A strand-borne tryptophan, set between a proline and an arginine, marked the site on the target, a colicin E3-like ribonuclease domain-containing protein from Bdelloidea. The binder was an antibody Fv. None of these antibodies was made or assayed, so every structure and binding effect is a prediction.

Target sequence: MQPSESAVWTKLKPWRGAVKRDDAGDLYQWDYTHGDIEVYNSRGEHKGCIDPTTGAKTKPPVKGRKITV

Starting antibody: VH: QVHLQQSGAELLRPGTSVKMSCKASGYTFTKYDIGWTKQRPGHGLEWIGDIYLSDGFTNYNEKFKGKATLTADKSSSTAYMQFSSLTSEDSAIYYCARRGQVRDDVLIYDYWGQGTSVTVSS VL: DIILTQDELSNPVTSGESVSISCRSSKSLLDNSGNTYLNWFLQRPGQSPQLLIYLVSNRYSGVSDRFSGSGSGTDFTLEISRVKAEDVGVYYCQQDLDFPFTFGGGTKLEIK

Backbone model:
């Protein structure tokens, strides 16, 4: 699945680089290798992964995984 | 048609504060973000921060946290930046710029205001 | 912070010549999306910056085809063919891959 085909992804707002943001301040990064979406809180702490078709949580948070904010 | 009109030059004393404005026209104000940039003569450009007009969320360069405050008034299509505790290092030209969409998922500062000159004199 | 370094041009440029302006990044600007987040701006004397090139090589709407951008990862070039008086100003590279967004120190173009 390409990012342009995902309503879950296309509704998000560009933030920096290829990272997107929702209205709650959560941050999203597309995994082009596995075709799922990494999710982080507003402090850049990993919240898990979601399915780009359904938005359902697919993986739990990975402790210590972060992105810069 | 997109236009960002900034407030006029300011001459201020150290230790005071200033609030400058950036009035947008020619587009739907809440659709795009406004970013602010500092330029001192001979020192290039420094990103201060962005305000996301759809929800008011702000993101600051750490260097300017506590110094700069970004706000907006949706009803007047105006973004504001306030600086506190002014020093001579704050003497600069300050630009607002719209982060416009150049293609899907890519936002770039495509329209800039004319700049607000701030001079902090002892 | 990502540091962008721009070299000075040694001498004013003769009108009609071509010039290359360099920008080097302390960190790769390539994202996992395949995009490279390096942009170019021109600031003419007494004016605000204006967007020229986005994502390394894409000319912004209305920008002359005399401007072309190239590069990869950390090394970037802006080329200006048939330099005109209107091209005088300071050229800045800028990255928006990572916060804080940063600009290069600028490269001043003068015509003799």
């Amino acid at each position: 699945m390409q990012p342009s085909e995902s309503a879950v992804w296309t509704k998000l707002k560009p933030w920096r680089g290829a990272v997107k943001r929702d209205d709650a301040g959560d941050l999203y990064q597309w995994d082009y290798t596995h075709g799922d979406i990494e999710v982080y809180n507003s402090r850049g702490e990993h919240k898990g992964c979601i399915d780009p078709t359904t938005g359902a949580k697919t993986k739990p948070p990975v402790k210590g995984r972060k992105i810069t904010v | 048609q997109v236009h960002l009109q900034q407030s006029g030059a300011e001459l201020l004393r150290p230790g005071t504060s200033v609030k400058m404005s950036c009035k947008a026209s020619g587009y739907t104000f809440t659709k795009y973000d406004i970013g602010w940039t500092k330029q001192r003569p001979g020192h290039g450009l420094e990103w201060i921060g962005d305000i996301y007009l759809s929800d008011g969320f702000t993101n600051y360069n750490e260097k300017f946290k506590g110094k700069a405050t970004l706000t907006a008034d949706k009803s007047s299509s105006t973004a504001y930046m306030q600086f506190s505790s002014l020093t001579s290092e704050d003497s600069a030209i300050y630009y607002c710029a719209r982060r416009g969409q150049v293609r899907d998922d890519v936002l770039i500062y495509d329209y800039w205001g004319q700049g607000t000159s701030v001079t902090v004199s002892s | 912070d990502i540091i962008l370094t721009q070299d000075e041009l040694s001498n004013p440029v003769t009108s009609g010549e071509s010039v290359s302006i360099s920008c080097r990044s302390s960190k790769s600007l390539l994202d996992n999306s395949g995009n490279t987040y390096l942009n170019w701006f021109l600031q003419r004397p007494g004016q605000s910056p204006q967007l020229l090139i986005y994502l390394v090589s894409n000319r912004y709407s209305g920008v002359s085809d005399r401007f072309s951008g190239s590069g990869s990862g950390t090394d970037f070039t802006l080329e200006i063919s048939r330099v005109k008086a209107e091209d005088v100003g300071v050229y800045y590279c800028q990255q928006d891959l990572d916060f804080p967004f940063t600009f290069g120190g600028g490269t001043k173009l003068e015509i003799k």

Numbering ran sequentially along each chain rather than by an antibody scheme. Antibody residues are labelled heavy or light; all others belong to the target. The starting antibody was the first baseline.

## Step 1: heavy 57, light 99

Glutamine went in place of heavy Phe57, which lay against Arg21, and aspartate in place of light Phe99, which contacted Trp15, Arg16 and Val69. The variant was a far poorer predicted binder and could not be placed reliably. Lost aromatic packing may explain this, though neither swap was isolated.

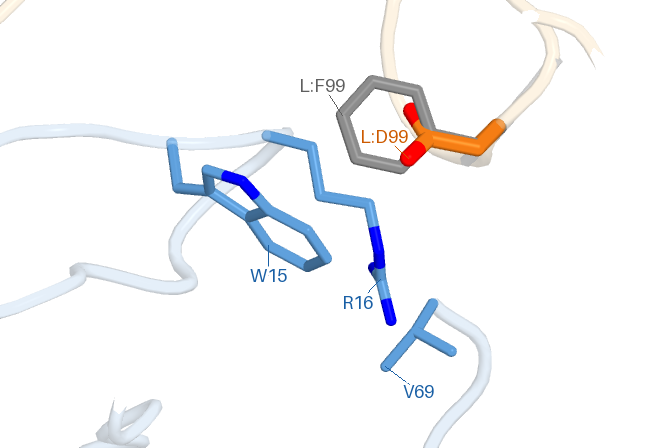
Aspartate (orange) in place of light Phe99 (gray), overlaid on the earlier pose near target Trp15, Arg16 and Val69 (blue). Each close-up shows one of several predicted models, with close polar atoms joined by dashes; the discussion ignores those that don't recur across predictions.

## Step 2: heavy 52 and 55

In CDR-H2, glutamine went in place of heavy Tyr52, and asparagine in place of heavy Asp55. The tyrosine had hydrogen-bonded to Trp15 and touched Arg21; the aspartate had paired with Arg21 but sat near the like-charged Asp23. The pair was expected to help and became the baseline.

Heavy Gln52 hydrogen-bonded to Arg21, and heavy Asn55 to the Asp23 backbone. Heavy Asp33, initially paired with Lys13, gained a salt bridge to Arg21, while heavy Phe57 moved to Ala24 and Gly25. Neutral amides probably eased repulsion while keeping Arg21 engaged.

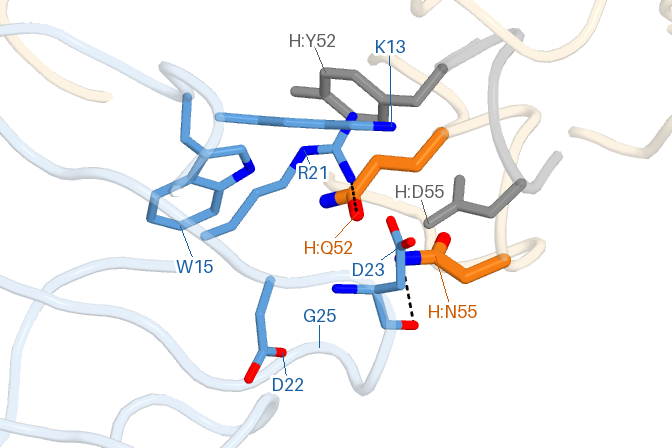
Glutamine and asparagine at heavy 52 and 55, near Trp15, Arg21 and Asp23.

## Step 3: heavy 33 and 57

Tyrosine in place of heavy Asp33, the partner of Arg21, accompanied isoleucine in place of heavy Phe57, which touched Ala24, Gly25 and Ser42. Together they were expected to hurt badly. No dependable complex emerged, perhaps because the salt bridge was gone.

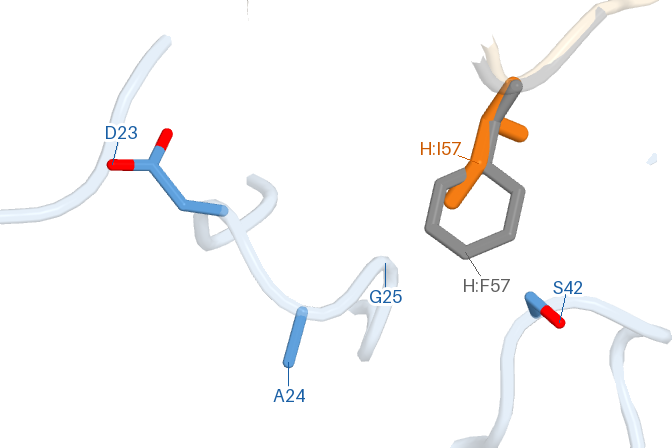
Isoleucine at heavy 57, overlaid on the earlier pose near Ala24, Gly25 and Ser42.

## Step 4: heavy 99, light 98

Phenylalanine went in place of heavy Arg99, which hydrogen-bonded to the Trp15 backbone, and glutamine in place of light Asp98, which formed a salt bridge with Arg16. A much poorer predicted binder resulted, its pose uncertain. Either lost polar link could have been responsible.

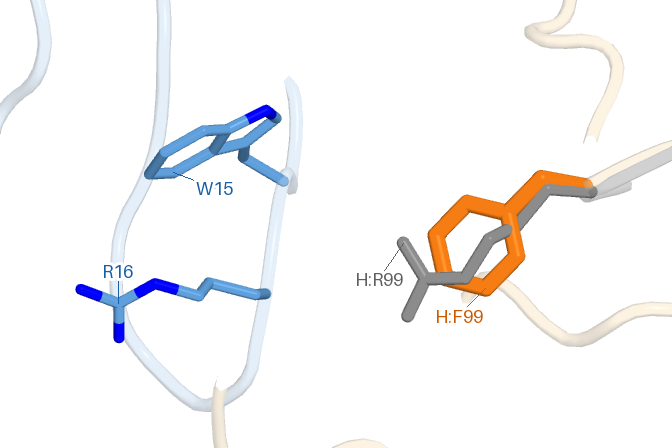
Phenylalanine at heavy 99, overlaid on the earlier pose near Trp15 and Arg16.

## Step 5: heavy 57

Glutamate was put in place of heavy Phe57, beside Ala24, Gly25 and Ser42. This swap was expected to hurt severely and left the binding mode unresolved. A carboxylate probably suited neither these small residues nor the nearby Asp23.

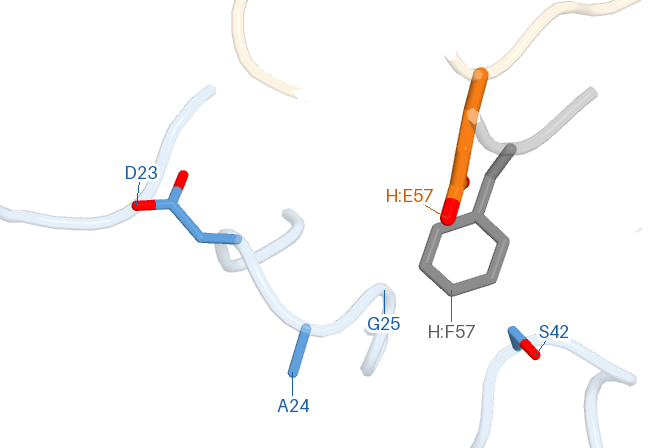
Glutamate at heavy 57, with Asp23, Ala24, Gly25 and Ser42.

## Step 6: light 101

Tryptophan went in place of light Phe101, which rested against Arg16. The result was a poorer predicted binder. The larger ring still met Arg16, but heavy Arg99 lost its bond to the Trp15 backbone, suggesting crowding.

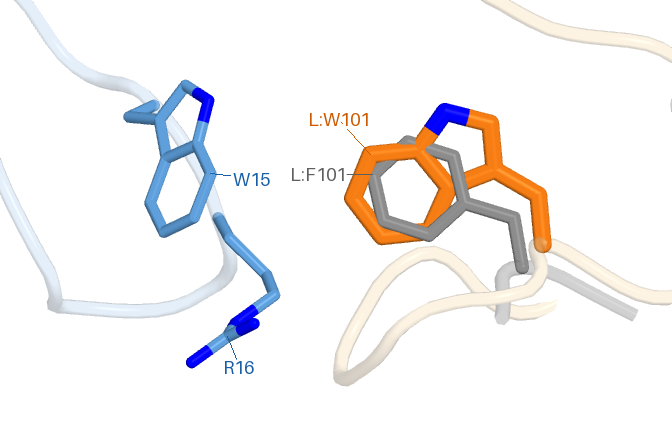
Tryptophan at light 101, near Trp15 and Arg16.

## Step 7: heavy 99, light 97

Leucine in place of heavy Arg99, the hydrogen-bond donor to the Trp15 backbone, came with methionine in place of light Leu97, which only grazed Arg16 and Gly17. The combination was expected to hurt greatly and gave no trustworthy pose. As in step 4, losing the arginine was a plausible but unisolated cause.

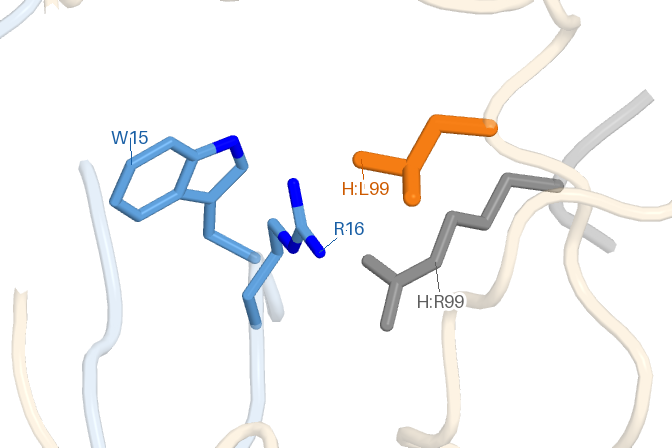
Leucine at heavy 99, near Trp15 and Arg16.

## Step 8: light 31

Glutamine went in place of light Asp31, which touched Ala18 and hydrogen-bonded to its backbone. Predicted binding was essentially unchanged, and the baseline stood. The glutamine kept the packing without the hydrogen bond, which apparently contributed little.

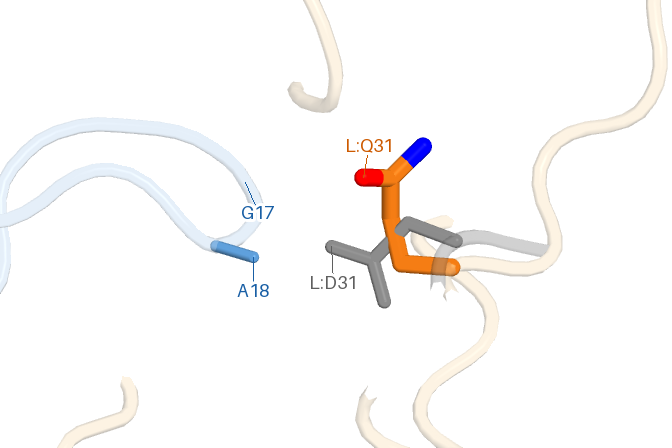
Glutamine at light 31, beside Gly17 and Ala18.

## Step 9: heavy 52

Tyrosine returned in place of heavy Gln52, which lay along Arg21 and hydrogen-bonded to it. The reversion made a far poorer predicted binder, with no settled pose. The ring may have fitted badly in the arrangement adopted around Arg21 after step 2.

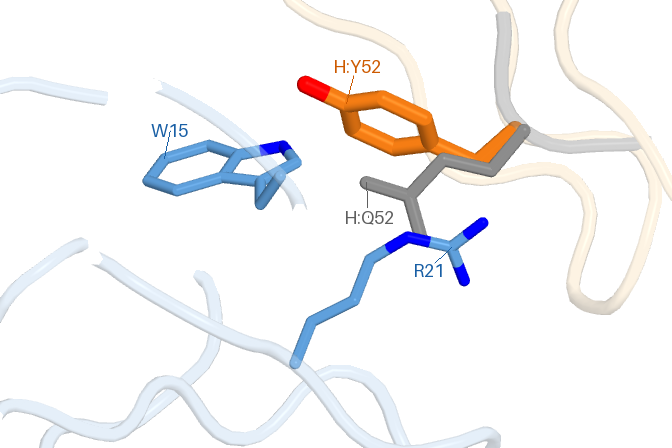
Tyrosine at heavy 52, overlaid on the earlier pose near Trp15 and Arg21.

## Step 10: heavy 57

Isoleucine in place of heavy Phe57, the neighbour of Ala24, Gly25 and Ser42, was now tried alone. It was expected to help and was carried forward. The isoleucine kept only the Ser42 contact, and heavy Asn59 left Trp15, so the contacts did not explain the gain. A compact nonpolar group may simply have fitted better.

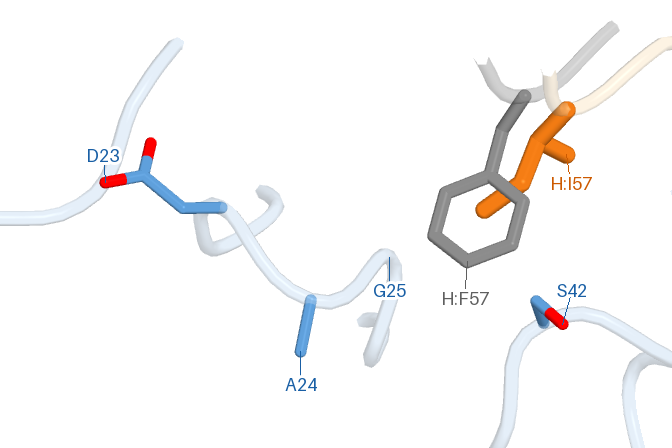
Isoleucine at heavy 57, with Ala24, Gly25 and Ser42.

## Step 11: heavy 55

Aspartate returned in place of heavy Asn55, which hydrogen-bonded to the Asp23 backbone. This was expected to hurt substantially. The aspartate paired with Lys13 but again lay near Asp23, and heavy Asp33 and Gln52 both lost Arg21. Repulsion probably disrupted that network.

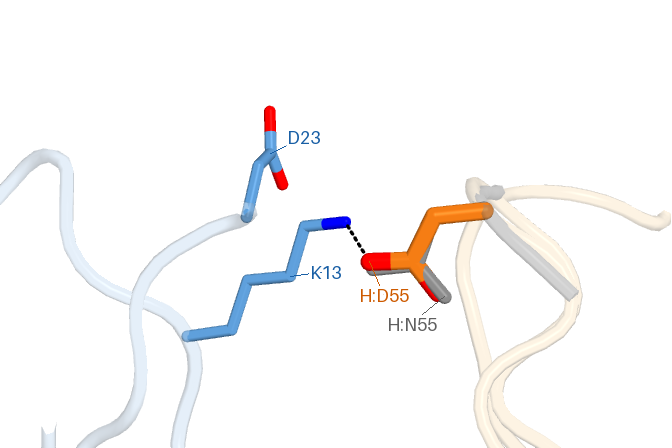
Aspartate at heavy 55 near Lys13 and Asp23, with the old binder overlaid on the new pose.

## Step 12: heavy 55, light 96

Tyrosine went in place of heavy Asn55, bonded to the Asp23 backbone, and leucine in place of light Asp96, in marginal contact with Arg16 and Gly17. This much poorer predicted binder could not be positioned with confidence. Added bulk or lost polarity at either site might have been the cause.

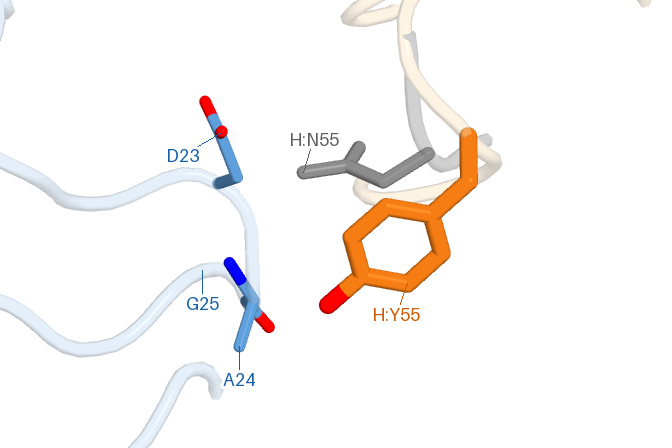
Tyrosine at heavy 55, overlaid on the earlier pose near Asp23, Ala24 and Gly25.

## Step 13: light 97

Phenylalanine was put in place of light Leu97, whose backbone now hydrogen-bonded to Arg16. The swap was expected to hurt. That bond disappeared and the ring only brushed Arg16 and Gly17, so the extra bulk seemingly disturbed the loop without adding useful packing.

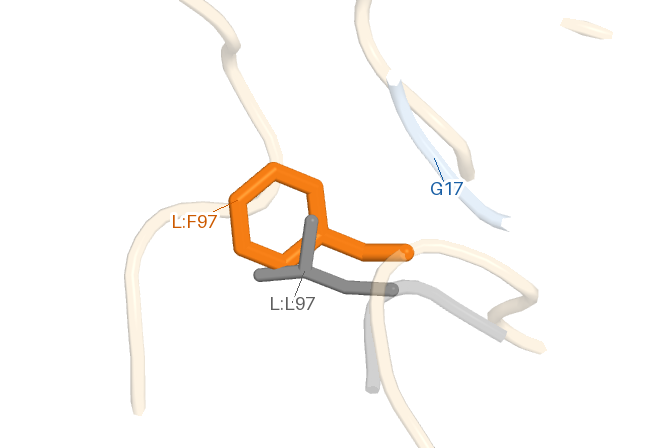
Phenylalanine at light 97, near Gly17.

## Step 14: heavy 107

Alanine went in place of heavy Leu107, a CDR-H3 residue lying against Pro14 and Trp15. The variant was a better predicted binder and became the baseline.

The alanine still touched Pro14. The heavy Lys31 backbone gained a hydrogen bond to Lys13, and heavy Ser54 bonded to Arg21 and the Asp23 backbone. Losses included the salt bridge from heavy Asp105 to Lys20 and the backbone bond from light Leu97 to Arg16. The smaller side chain may have let the heavy loops settle closer.

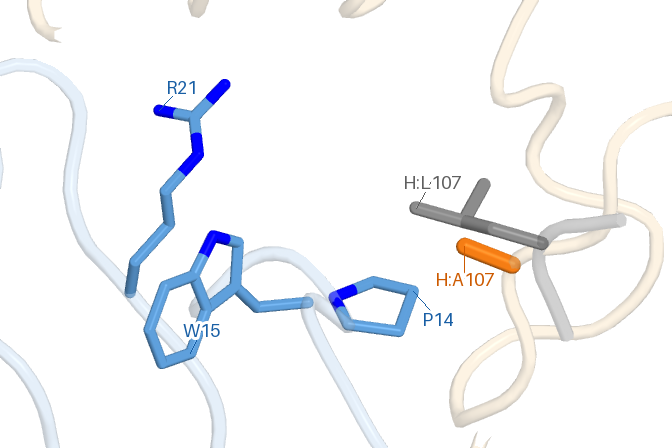
Alanine at heavy 107, with Pro14, Trp15 and Arg21.

## Step 15: heavy 52 and 104

Tyrosine in place of heavy Gln52, hydrogen-bonded to Arg21, was combined with proline in place of heavy Asp104, which scarcely reached Pro14 and Lys20. The two were expected to hurt considerably. The tyrosine touched Arg21 without bonding to it, and the proline stayed peripheral. Step 9 suggested that tyrosine alone could account for the loss.

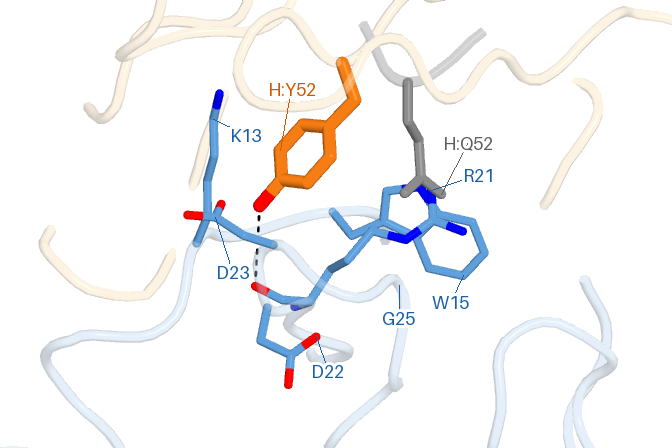
Tyrosine at heavy 52, near Trp15, Arg21 and Asp23.

## Step 16: heavy 33

Tyrosine alone went in place of heavy Asp33, which formed a salt bridge with Arg21. It gave a poorer predicted binder. The pose shifted: the tyrosine met Ala18 and hydrogen-bonded to Gln29, while heavy Gln52 lost Arg21. The aspartate therefore seemed to hold the antibody in register, consistent with step 3.

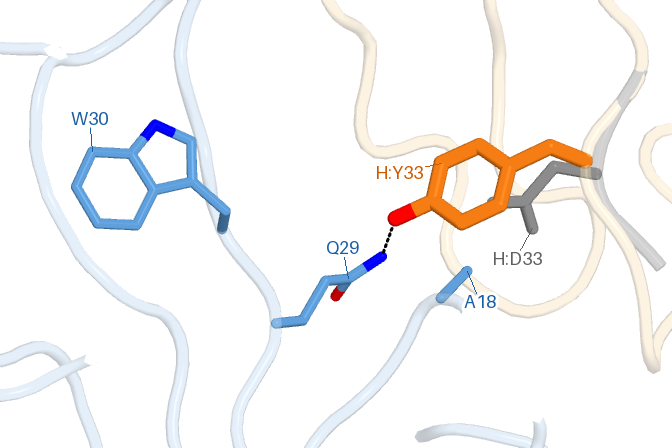
Tyrosine at heavy 33 near Ala18, Gln29 and Trp30, with the old binder overlaid on the new pose.

## Step 17: heavy 55 and 101

Aspartate went in place of heavy Asn55, which bonded to the Asp23 backbone and touched Ala24, and tyrosine in place of heavy Gln101, which contacted Pro14. A far poorer predicted binder followed. The tyrosine retained Pro14, but the aspartate faced Asp23, whose backbone also lost its bond to heavy Ser54. Repulsion was the likelier cause, given step 11.

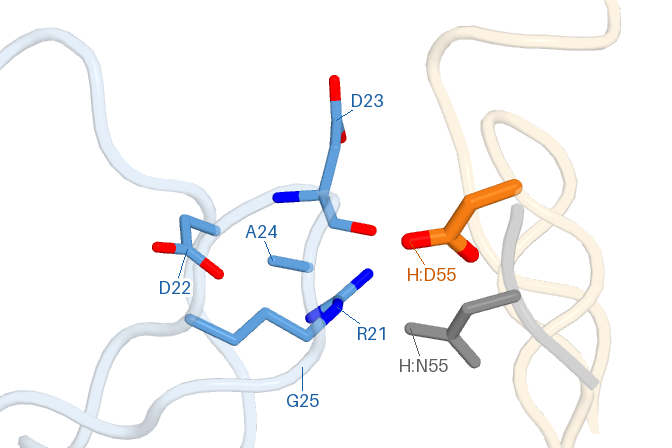
Aspartate at heavy 55, near Arg21, Asp23 and Ala24.

## Step 18: heavy 103, light 33

Asparagine went in place of both heavy Arg103, which skimmed Pro14, and light Ser33, which lightly touched Ala18 and Tyr32. The swaps were expected to help and were kept.

Heavy Asn103 remained peripheral, whereas light Asn33 and Asp31 both lay against Ala18, and the heavy Asp104 backbone bonded to Lys20. Hydrogen bonds from heavy Ser54 to Arg21 and light Tyr37 to Ala18 were lost. Closer packing at Ala18 or less positive charge near Lys20 may have contributed; neither swap was tried alone.

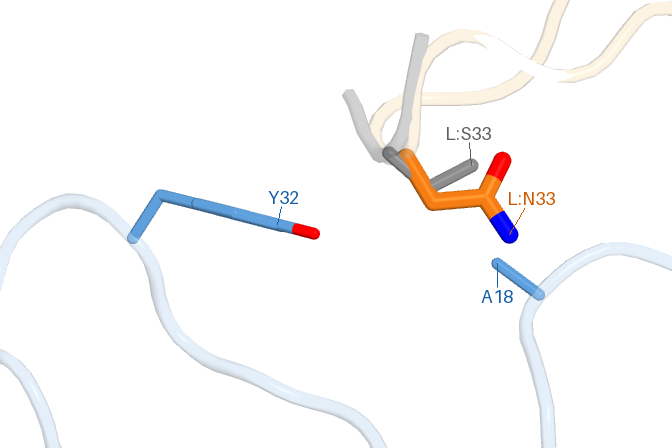
Asparagine at light 33, beside Ala18 and Tyr32.

## Final design and what the predictions favor

The step 18 design was the best overall, a far better predicted binder than the start, with a confidently modelled interface. It carried heavy Gln52, Asn55, Ile57, Asn103 and Ala107, and light Asn33.

Final antibody: VH: QVHLQQSGAELLRPGTSVKMSCKASGYTFTKYDIGWTKQRPGHGLEWIGDIQLSNGITNYNEKFKGKATLTADKSSSTAYMQFSSLTSEDSAIYYCARRGQVNDDVAIYDYWGQGTSVTVSS VL: DIILTQDELSNPVTSGESVSISCRSSKSLLDNNGNTYLNWFLQRPGQSPQLLIYLVSNRYSGVSDRFSGSGSGTDFTLEISRVKAEDVGVYYCQQDLDFPFTFGGGTKLEIK

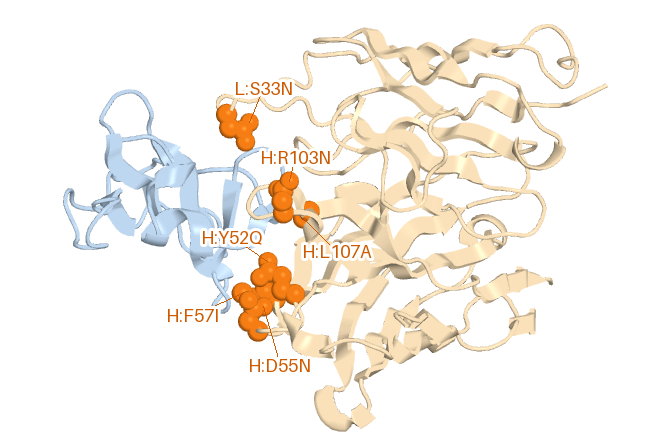
The final complex, with the target pale blue, the antibody pale orange and the changed side chains as orange spheres.

The predictions favored holding Arg21 with a carboxylate at heavy 33 and a glutamine at heavy 52, and meeting the Asp23 backbone with a neutral amide at heavy 55. They preferred a compact hydrophobe at heavy 57 and a small side chain at heavy 107, against Pro14.

Around Trp15 and Arg16, they supported keeping heavy Arg99 for its bond to the target backbone, light Asp98 for its salt bridge, and light Phe99 and Phe101 for packing, although the first three were only changed alongside other swaps. Near Ala18, aspartate or glutamine served at light 31.

They disfavored acids at heavy 55 or 57, near Asp23, tyrosine at heavy 33, a return to tyrosine at heavy 52, and larger side chains at light 97 or 101.